# Designing a minibinder for a Myxococcota cupin

The target is a cupin type-2 domain-containing protein from Myxococcota.

Target sequence: MAPPGTATVALLAQGNNAFVARLEMDAGAAVPEHADADEEYIVVLEGRGVITIDGVQTEIGPGSTVFMPAGATVSYQNGDAPMIALQIFAGPASAAKYERWTPIEE

Starting binder sequence: EEYTEQELETDEYILTIRQVDDEDVFDELLEEFKKSEETSHILSSDNGAYIFLRYDEDGKLHVDLIMPRNGKGDFIILNKEDEAKTKRYRSN

Predicted complex (target, then binder):
């Protein structure tokens, strides 16, 4: 649910049981408070930021693995550099959220 | 004992998807990954898939998806030859 023009996603693997994407967030970008239906792990590959899960703030950076329970209230504030992470969803529901994003024709 | 395996490798990670027909082979694979010293996290889906996160001795991330082949919504790696050619989407 990133704000317009602030993030890029690549859909790496998709099926009925799980969904894997690579997310890149621009420096300084923020994800407003939201909740997803499926459990999610985010594995940070590059960059740093602060994630808030059910009101608890945690700093994350390369090597961090973040678990978000299904239905948890999540927001994220990226730091001063681009952040790259893998998103792993344990269930089929979250794949639809990227359908509204704009394809990159390059 | 039949299963399929698809792999996408980049400089930063390896993603491997295995779809397994045989329940005994499926269970054996799960136990192998659960016992591995490299396994750092395990997720399971309500639909029967397991996802293993591990870092090898060089620090490279491995994501292993192991799931039964049940005929609905098979997993595919959308561009296993080159991650850079995978369809990308920009937030609106």
């Amino acid at each position: 649910m990133a704000p317009p023009g602030t993030a890029t996603v690549a859909l790496l693997a998709q099926g009925n049981n799980a969904f894997v994407a690579r997310l890149e967030m621009d420096a300084g970008a923020a994800v407003p408070e939201h909740a997803d239906a499926d459990e999610e792990y985010i594995v940070v590959l590059e960059g740093r930021g602060v994630i808030t899960i059910d009101g608890v703030q945690t700093e994350i950076g390369p090597g961090s693995t973040v678990f978000m329970p299904a239905g948890a209230t999540v927001s994220y504030q990226n730091g001063d550099a681009p952040m790259i992470a893998l998103q792993i969803f344990a269930g089929p529901a979250s794949a639809a959220k990227y359908e509204r994003w704009t394809p990159i024709e390059e | 004992e039949e299963y399929t395996e698809q792999e996408l490798e980049t400089d930063e990670y390896i993603l491997t998807i295995r779809q397994v027909d045989d329940e005994d082979v499926f269970d054996e694979l799960l136990e192998e990954f659960k016992k591995s010293e490299e396994t750092s996290h395990i997720l399971s889906s309500d639909n029967g898939a397991y996802i293993f996160l591990r870092y090898d001795e060089d620090g490279k991330l491995h994501v292993d998806l192991i799931m039964p082949r049940n005929g609905k919504g098979d997993f595919i790696i959308l561009n296993k030859e080159d991650e850079a050619k995978t369809k990308r989407y920009r937030s609106n």

All structures and binding effects here are predicted by computer rather than measured.

## Leucine 15 to valine, leucine 53 to arginine, aspartate 74 to leucine

How does the binder respond to two strand mutations and one in a loop? It ranks far worse than the start. Leu15 originally touches target Val20, and Leu53 target Tyr41. Burying arginine's charge may be costly, but the candidate cannot be placed reliably enough to tell.

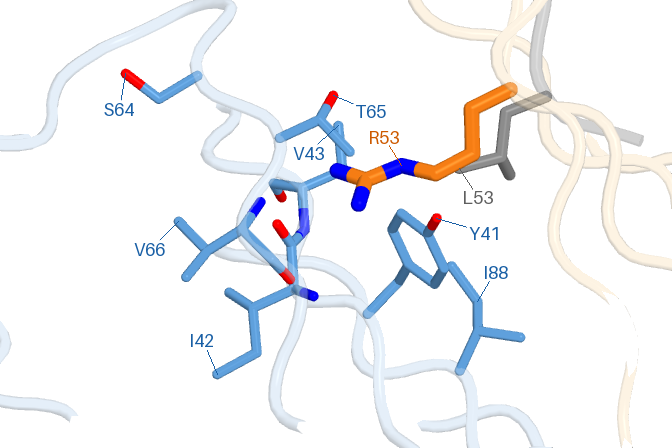
Leucine 53 to arginine, overlaid on the earlier pose, with the old side chain gray, the new orange, and target residues including Tyr41 and Val43 blue. In every panel, a dashed line is a polar contact in that particular model; a bond that most other predictions lack is treated as absent in the text.

## Glutamate 12 to aspartate, histidine 41 to serine, arginine 88 to alanine

What does shortening three side chains do? Predicted binding is reduced, and the pose becomes uncertain. The originals reach target Leu45 (Glu12), Tyr41 and Thr65 (His41), and Thr8, Ala10 and Ile104 (Arg88), so lost packing is plausible.

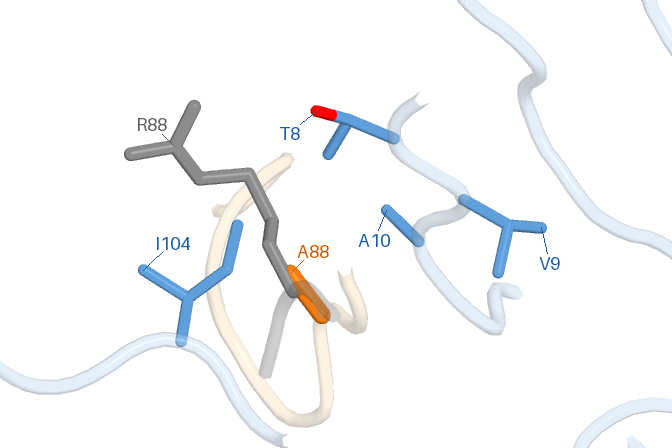
Arginine 88 to alanine, near target Thr8, Ala10 and Ile104.

## Leucine 15 to tryptophan, isoleucine 76 to serine, tyrosine 89 to serine

What if one side chain grows while two shrink? The candidate ranks far worse, with no dependable pose. Tyr89 normally rests against target Val9, Leu11 and Trp101 through Pro103, a surface serine probably cannot cover, though the other mutations may contribute.

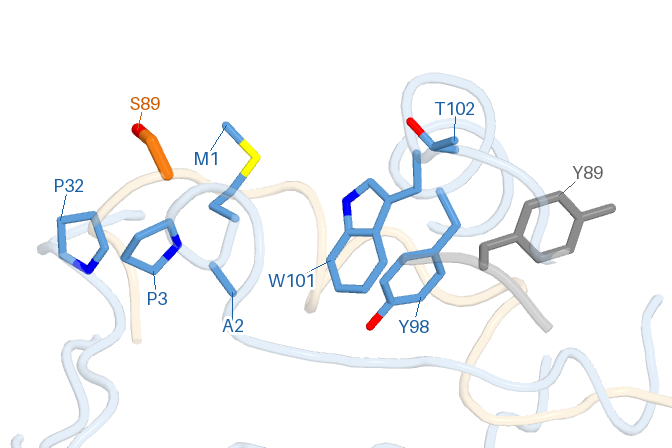
Tyrosine 89 to serine, overlaid on the earlier pose near target Tyr98, Trp101 and Thr102.

## Isoleucine 42 to valine, serine 45 to phenylalanine, glutamate 83 to tryptophan

How do aromatic rings fare at two polar positions? The candidate underperforms in silico, and its placement is unresolved. Ser45's hydrogen bond to the target Asn17 backbone and Glu83's salt bridge to target Arg22 are presumably lost.

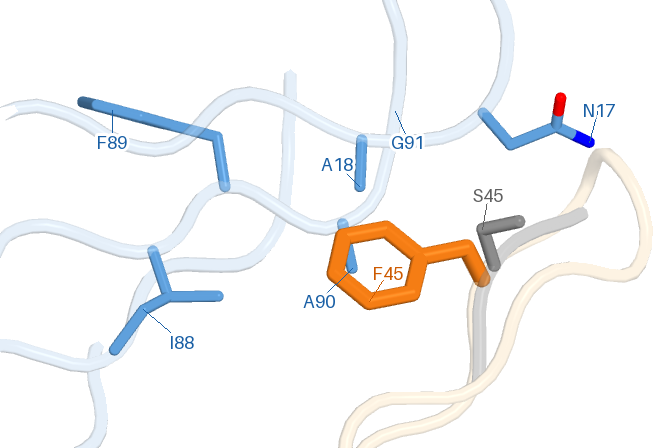
Serine 45 to phenylalanine, overlaid on the earlier pose near target Asn17 and Ala90.

## Glutamate 12 to methionine, tyrosine 13 to tryptophan, leucine 43 to histidine

What comes of reshaping these contacts with the target's strands? The modelled interaction gets weaker. Beforehand, Glu12 and Tyr13 together cover target Leu12, Leu45 and Leu86, while Leu43 meets target Tyr41. Without a trustworthy new pose, the cause stays open.

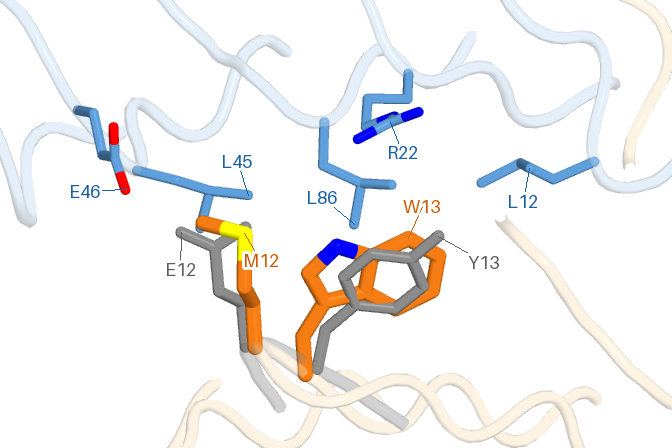
Tyrosine 13 to tryptophan and glutamate 12 to methionine, near target Leu12, Leu45 and Leu86.

## Serine 45 to leucine

How does leucine alone fare at this strand position? Predicted binding is improved, making this candidate the current lead. Binder position 45 gives up its hydrogen bond to target Asn17, keeps target Ala90 and now reaches target Tyr41. The added nonpolar packing apparently outweighs the lost bond.

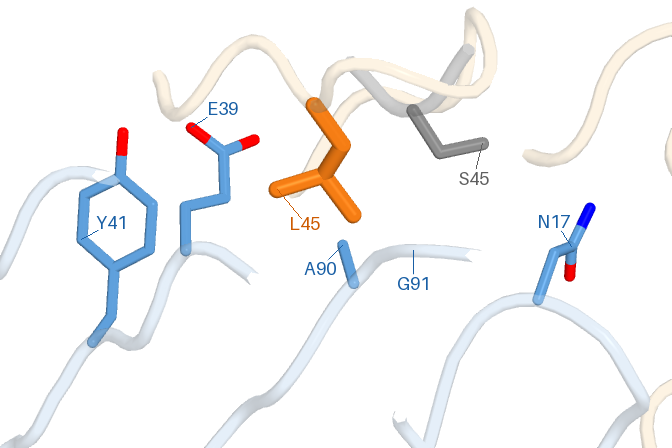
Serine 45 to leucine, near target Asn17, Tyr41 and Ala90.

## Arginine 88 to aspartate

What does reversing a charge in the last strand do? It is predicted to destabilize the complex. Arg88 lies against target Ala10 and Ile104 and pairs backbones with the latter; aspartate holds no lasting contact. Since arginine is favored despite the nearby positive target Arg22, its reach may matter more than its charge.

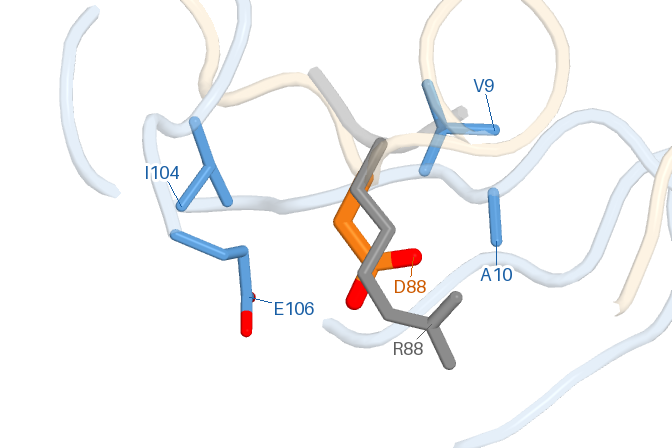
Arginine 88 to aspartate, near target Ala10 and Ile104.

## Glutamate 12 to lysine, leucine 78 to arginine, glutamate 83 to proline

How do the loops take two positive charges and a proline? The candidate ranks far worse and has no convincing pose. In the current lead, Glu12 forms a salt bridge with target Arg22, and Leu78 covers target Leu11 and Leu12. Positive charge probably suits neither site.

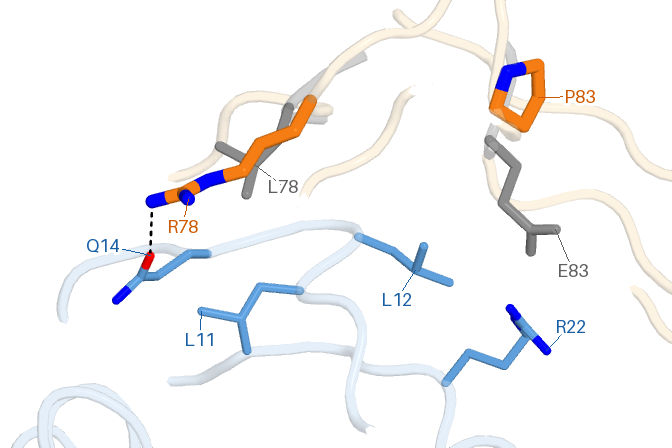
Leucine 78 to arginine and glutamate 83 to proline, near target Leu11, Leu12 and Arg22.

## Tyrosine 89 to methionine

What happens when a flexible chain replaces this ring? Predicted binding is reduced. Methionine keeps the backbone bond to target Val9 and most of the packing, but loses target Thr102. A broad, rigid ring may fit better beside target Trp101 and Pro103.

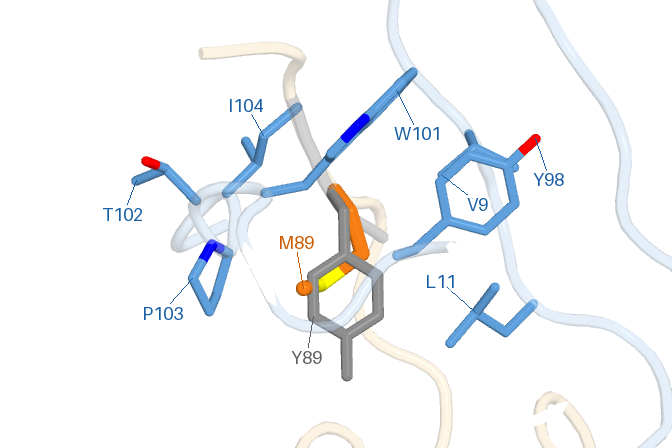
Tyrosine 89 to methionine, near target Val9, Trp101 and Pro103.

## Tyrosine 89 to glutamate

And an acid at the same position? It underperforms the current lead in silico. Glu89 only grazes target Thr102, losing tyrosine's packing and its backbone bond to target Val9. Charge seems ill suited to this largely nonpolar patch.

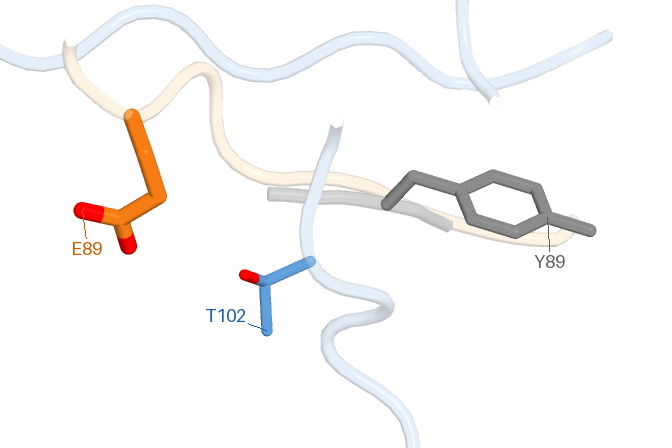
Tyrosine 89 to glutamate near target Thr102, with the old binder overlaid on the new pose.

## Glycine 71 to valine

Does adding a side chain to this loop matter? Predicted binding is essentially unchanged. Neither residue steadily touches the target, and nearby contact gains and losses may offset each other. Glycine stays.

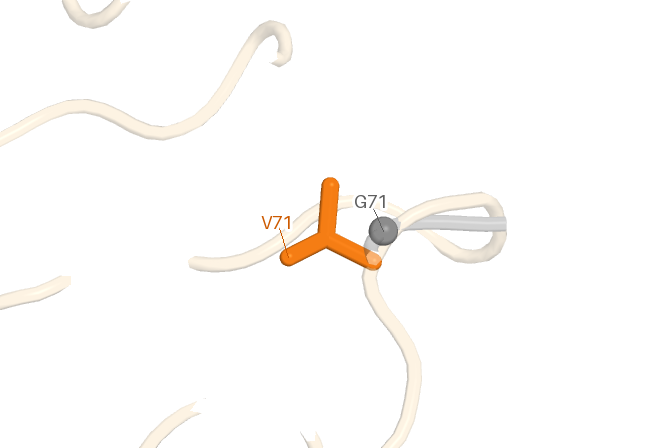
Glycine 71 to valine, with the old binder overlaid on the new pose and no target residue nearby.

## Leucine 78 to asparagine, alanine 84 to proline, arginine 90 to tyrosine

What follows from these mutations toward the binder's C-terminus? The modelled interaction gets weaker. Asn78 loses leucine's packing and backbone bond with target Leu12. Tyr90 still pairs backbones with target Thr102, but lacks arginine's salt bridge to target Asp26 and hydrogen bond to target Thr8. Either loss, or the proline, could be responsible.

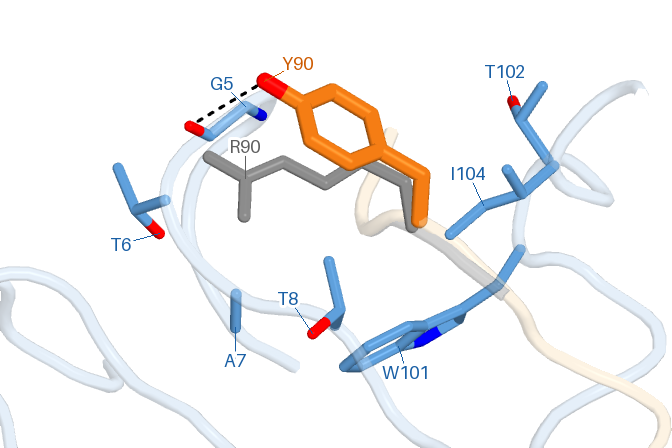
Arginine 90 to tyrosine, near target Thr8, Thr102 and Ile104.

## Isoleucine 77 to methionine

How does an unbranched chain compare in this loop? The candidate ranks about the same and is not kept. Both residues merely brush target Leu12 and Ala13, suggesting this side chain contributes little.

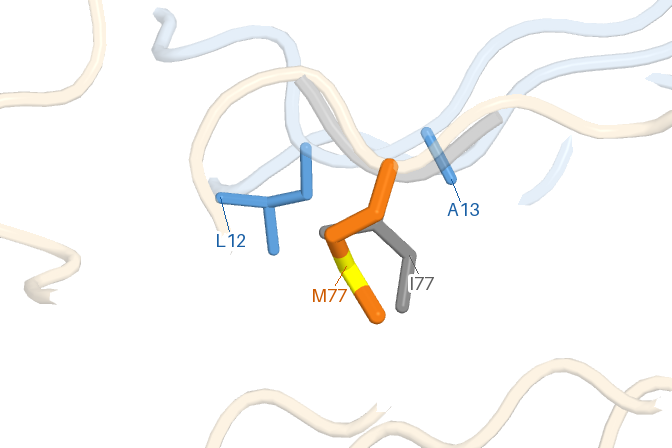
Isoleucine 77 to methionine, near target Leu12 and Ala13.

## Tyrosine 13 to phenylalanine, histidine 41 to glutamine, leucine 65 to methionine

What do three similarly sized strand replacements do? The candidate ranks far better and becomes the current lead. Phe13 adds target Leu45 to its contacts with target Leu12 and Leu86. Gln41 hydrogen-bonds to target Thr65, which histidine only leans against. Met65 reaches target Val20 and Ile88, whereas leucine has no persistent contact. Each looks helpful, but their shares cannot be separated.

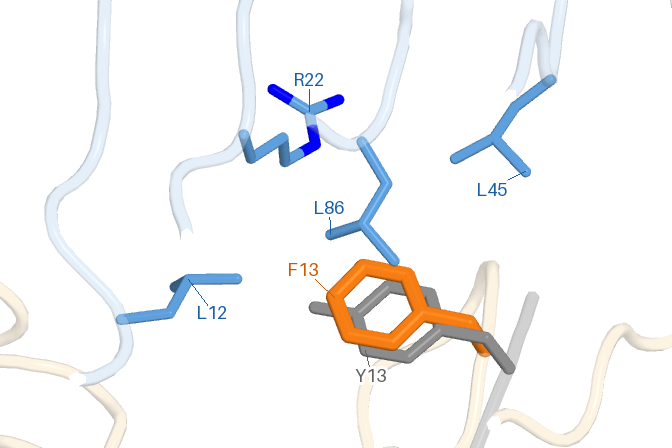
Tyrosine 13 to phenylalanine, near target Leu12, Leu45 and Leu86.

## Aspartate 46 to serine, alanine 49 to isoleucine, isoleucine 77 to threonine

What if an acid is removed alongside two peripheral mutations? Predicted binding is about unchanged, so the current lead stays. Ser46 replaces a like-charge pairing with an extra hydrogen bond to target Glu39, and Thr77 gains a backbone bond to target Gln14. Losses elsewhere, including Lys72's bond to target Asn16, may cancel these gains.

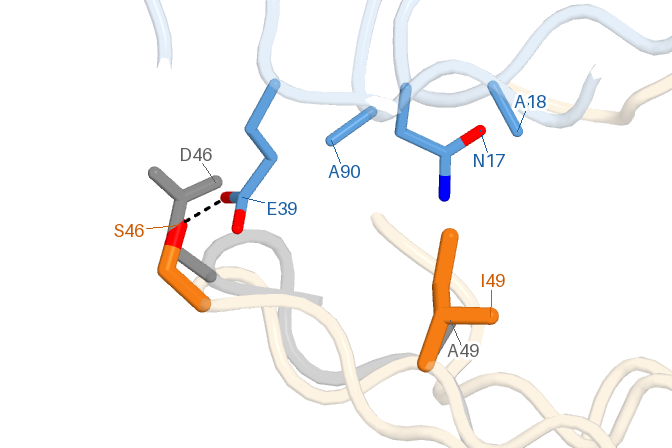
Aspartate 46 to serine and alanine 49 to isoleucine, near target Asn17, Ala18 and Glu39.

## Glutamate 1 to methionine, aspartate 46 to serine, threonine 86 to isoleucine

How does that serine fare in different company? This candidate outperforms the current lead in silico and replaces it. Ser46 again bonds to target Glu39, and Ile86 settles against target Leu12, which threonine only skims. Met1 has no stable target contact. Relieved repulsion and added packing could both help, but neither is isolated.

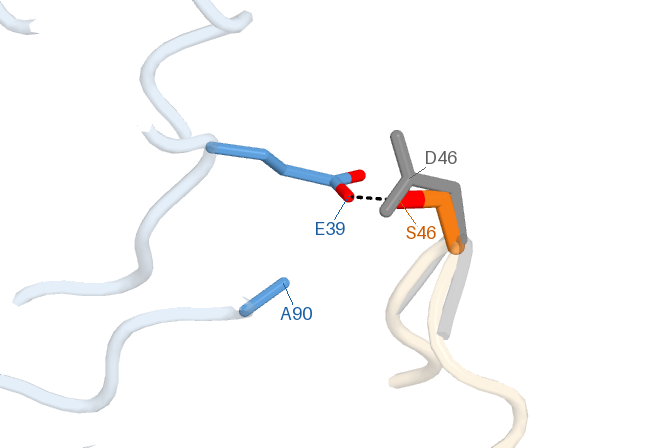
Aspartate 46 to serine, near target Glu39 and Ala90.

## Leucine 45 to tyrosine, isoleucine 51 to leucine, arginine 90 to lysine

What do these mutations across three binder strands bring? Predicted binding is sharply reduced. Tyr45 adds contact with target Ile88, and Leu51 with target Tyr41, but Lys90 loses arginine's bonds to target Thr8 and Asp26. That loss may dominate, although tyrosine's bulk could also be costly.

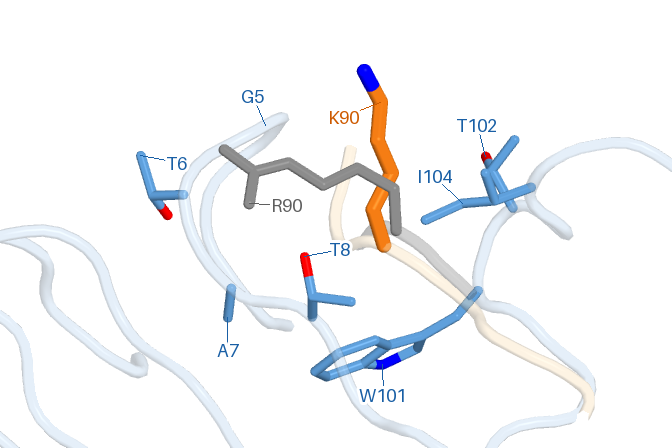
Arginine 90 to lysine, near target Thr8, Thr102 and Ile104.

## Isoleucine 77 to valine, isoleucine 86 to leucine, serine 91 to glycine

How do two aliphatic swaps and a glycine in the tail fare? The modelled interaction gets much weaker. Position 86 shifts from target Leu12 to Ala10, and Gly91 loses serine's bonds to target Ala7 and packing against target Trp101. Glycine may loosen the tail, though it is not tested alone.

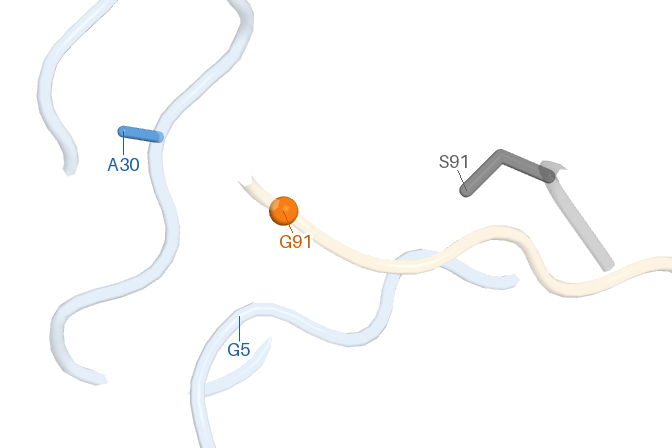
Serine 91 to glycine near target Gly5 and Ala30, with the old binder overlaid on the new pose.

## The final design and what the target favors

The best design ranks far better than the start and has a confidently predicted interface. Its new residues are Met1, Phe13, Gln41, Leu45, Ser46, Met65 and Ile86.

Final binder sequence: MEYTEQELETDEFILTIRQVDDEDVFDELLEEFKKSEETSQILSLSNGAYIFLRYDEDGKLHVDMIMPRNGKGDFIILNKEDEAKIKRYRSN

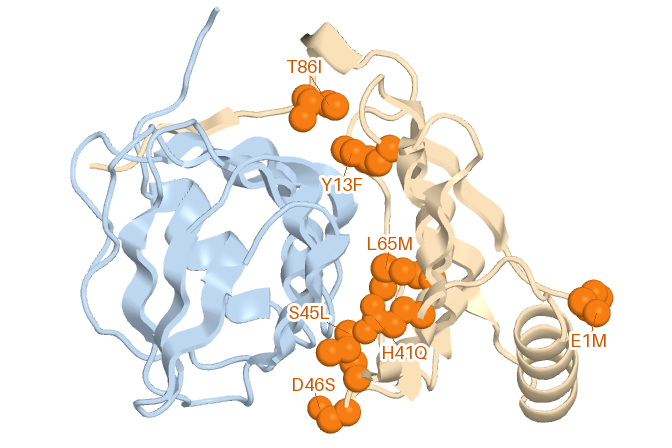
The final complex, with the target pale blue, the binder pale orange and the mutated side chains as orange spheres.

The predictions favor nonpolar binder residues against the target's strands: Phe13, Leu78 and Ile86 around target Leu12, Met65 at target Ile88, and Leu45 at target Tyr41. Among the gains, only binder Leu45 is established alone. Neutral hydrogen-bonding residues, Gln41 and Ser46, appear to suit target Thr65 and Glu39.

Along the binder's tail, the predictions favor intact backbone pairing, a long side chain at 88, tyrosine at 89 and, less certainly, arginine at 90 and serine at 91. They disfavor acids at 88 and 89 and, on evidence from combined mutations only, aromatic rings at 45 and polar or charged residues at 78.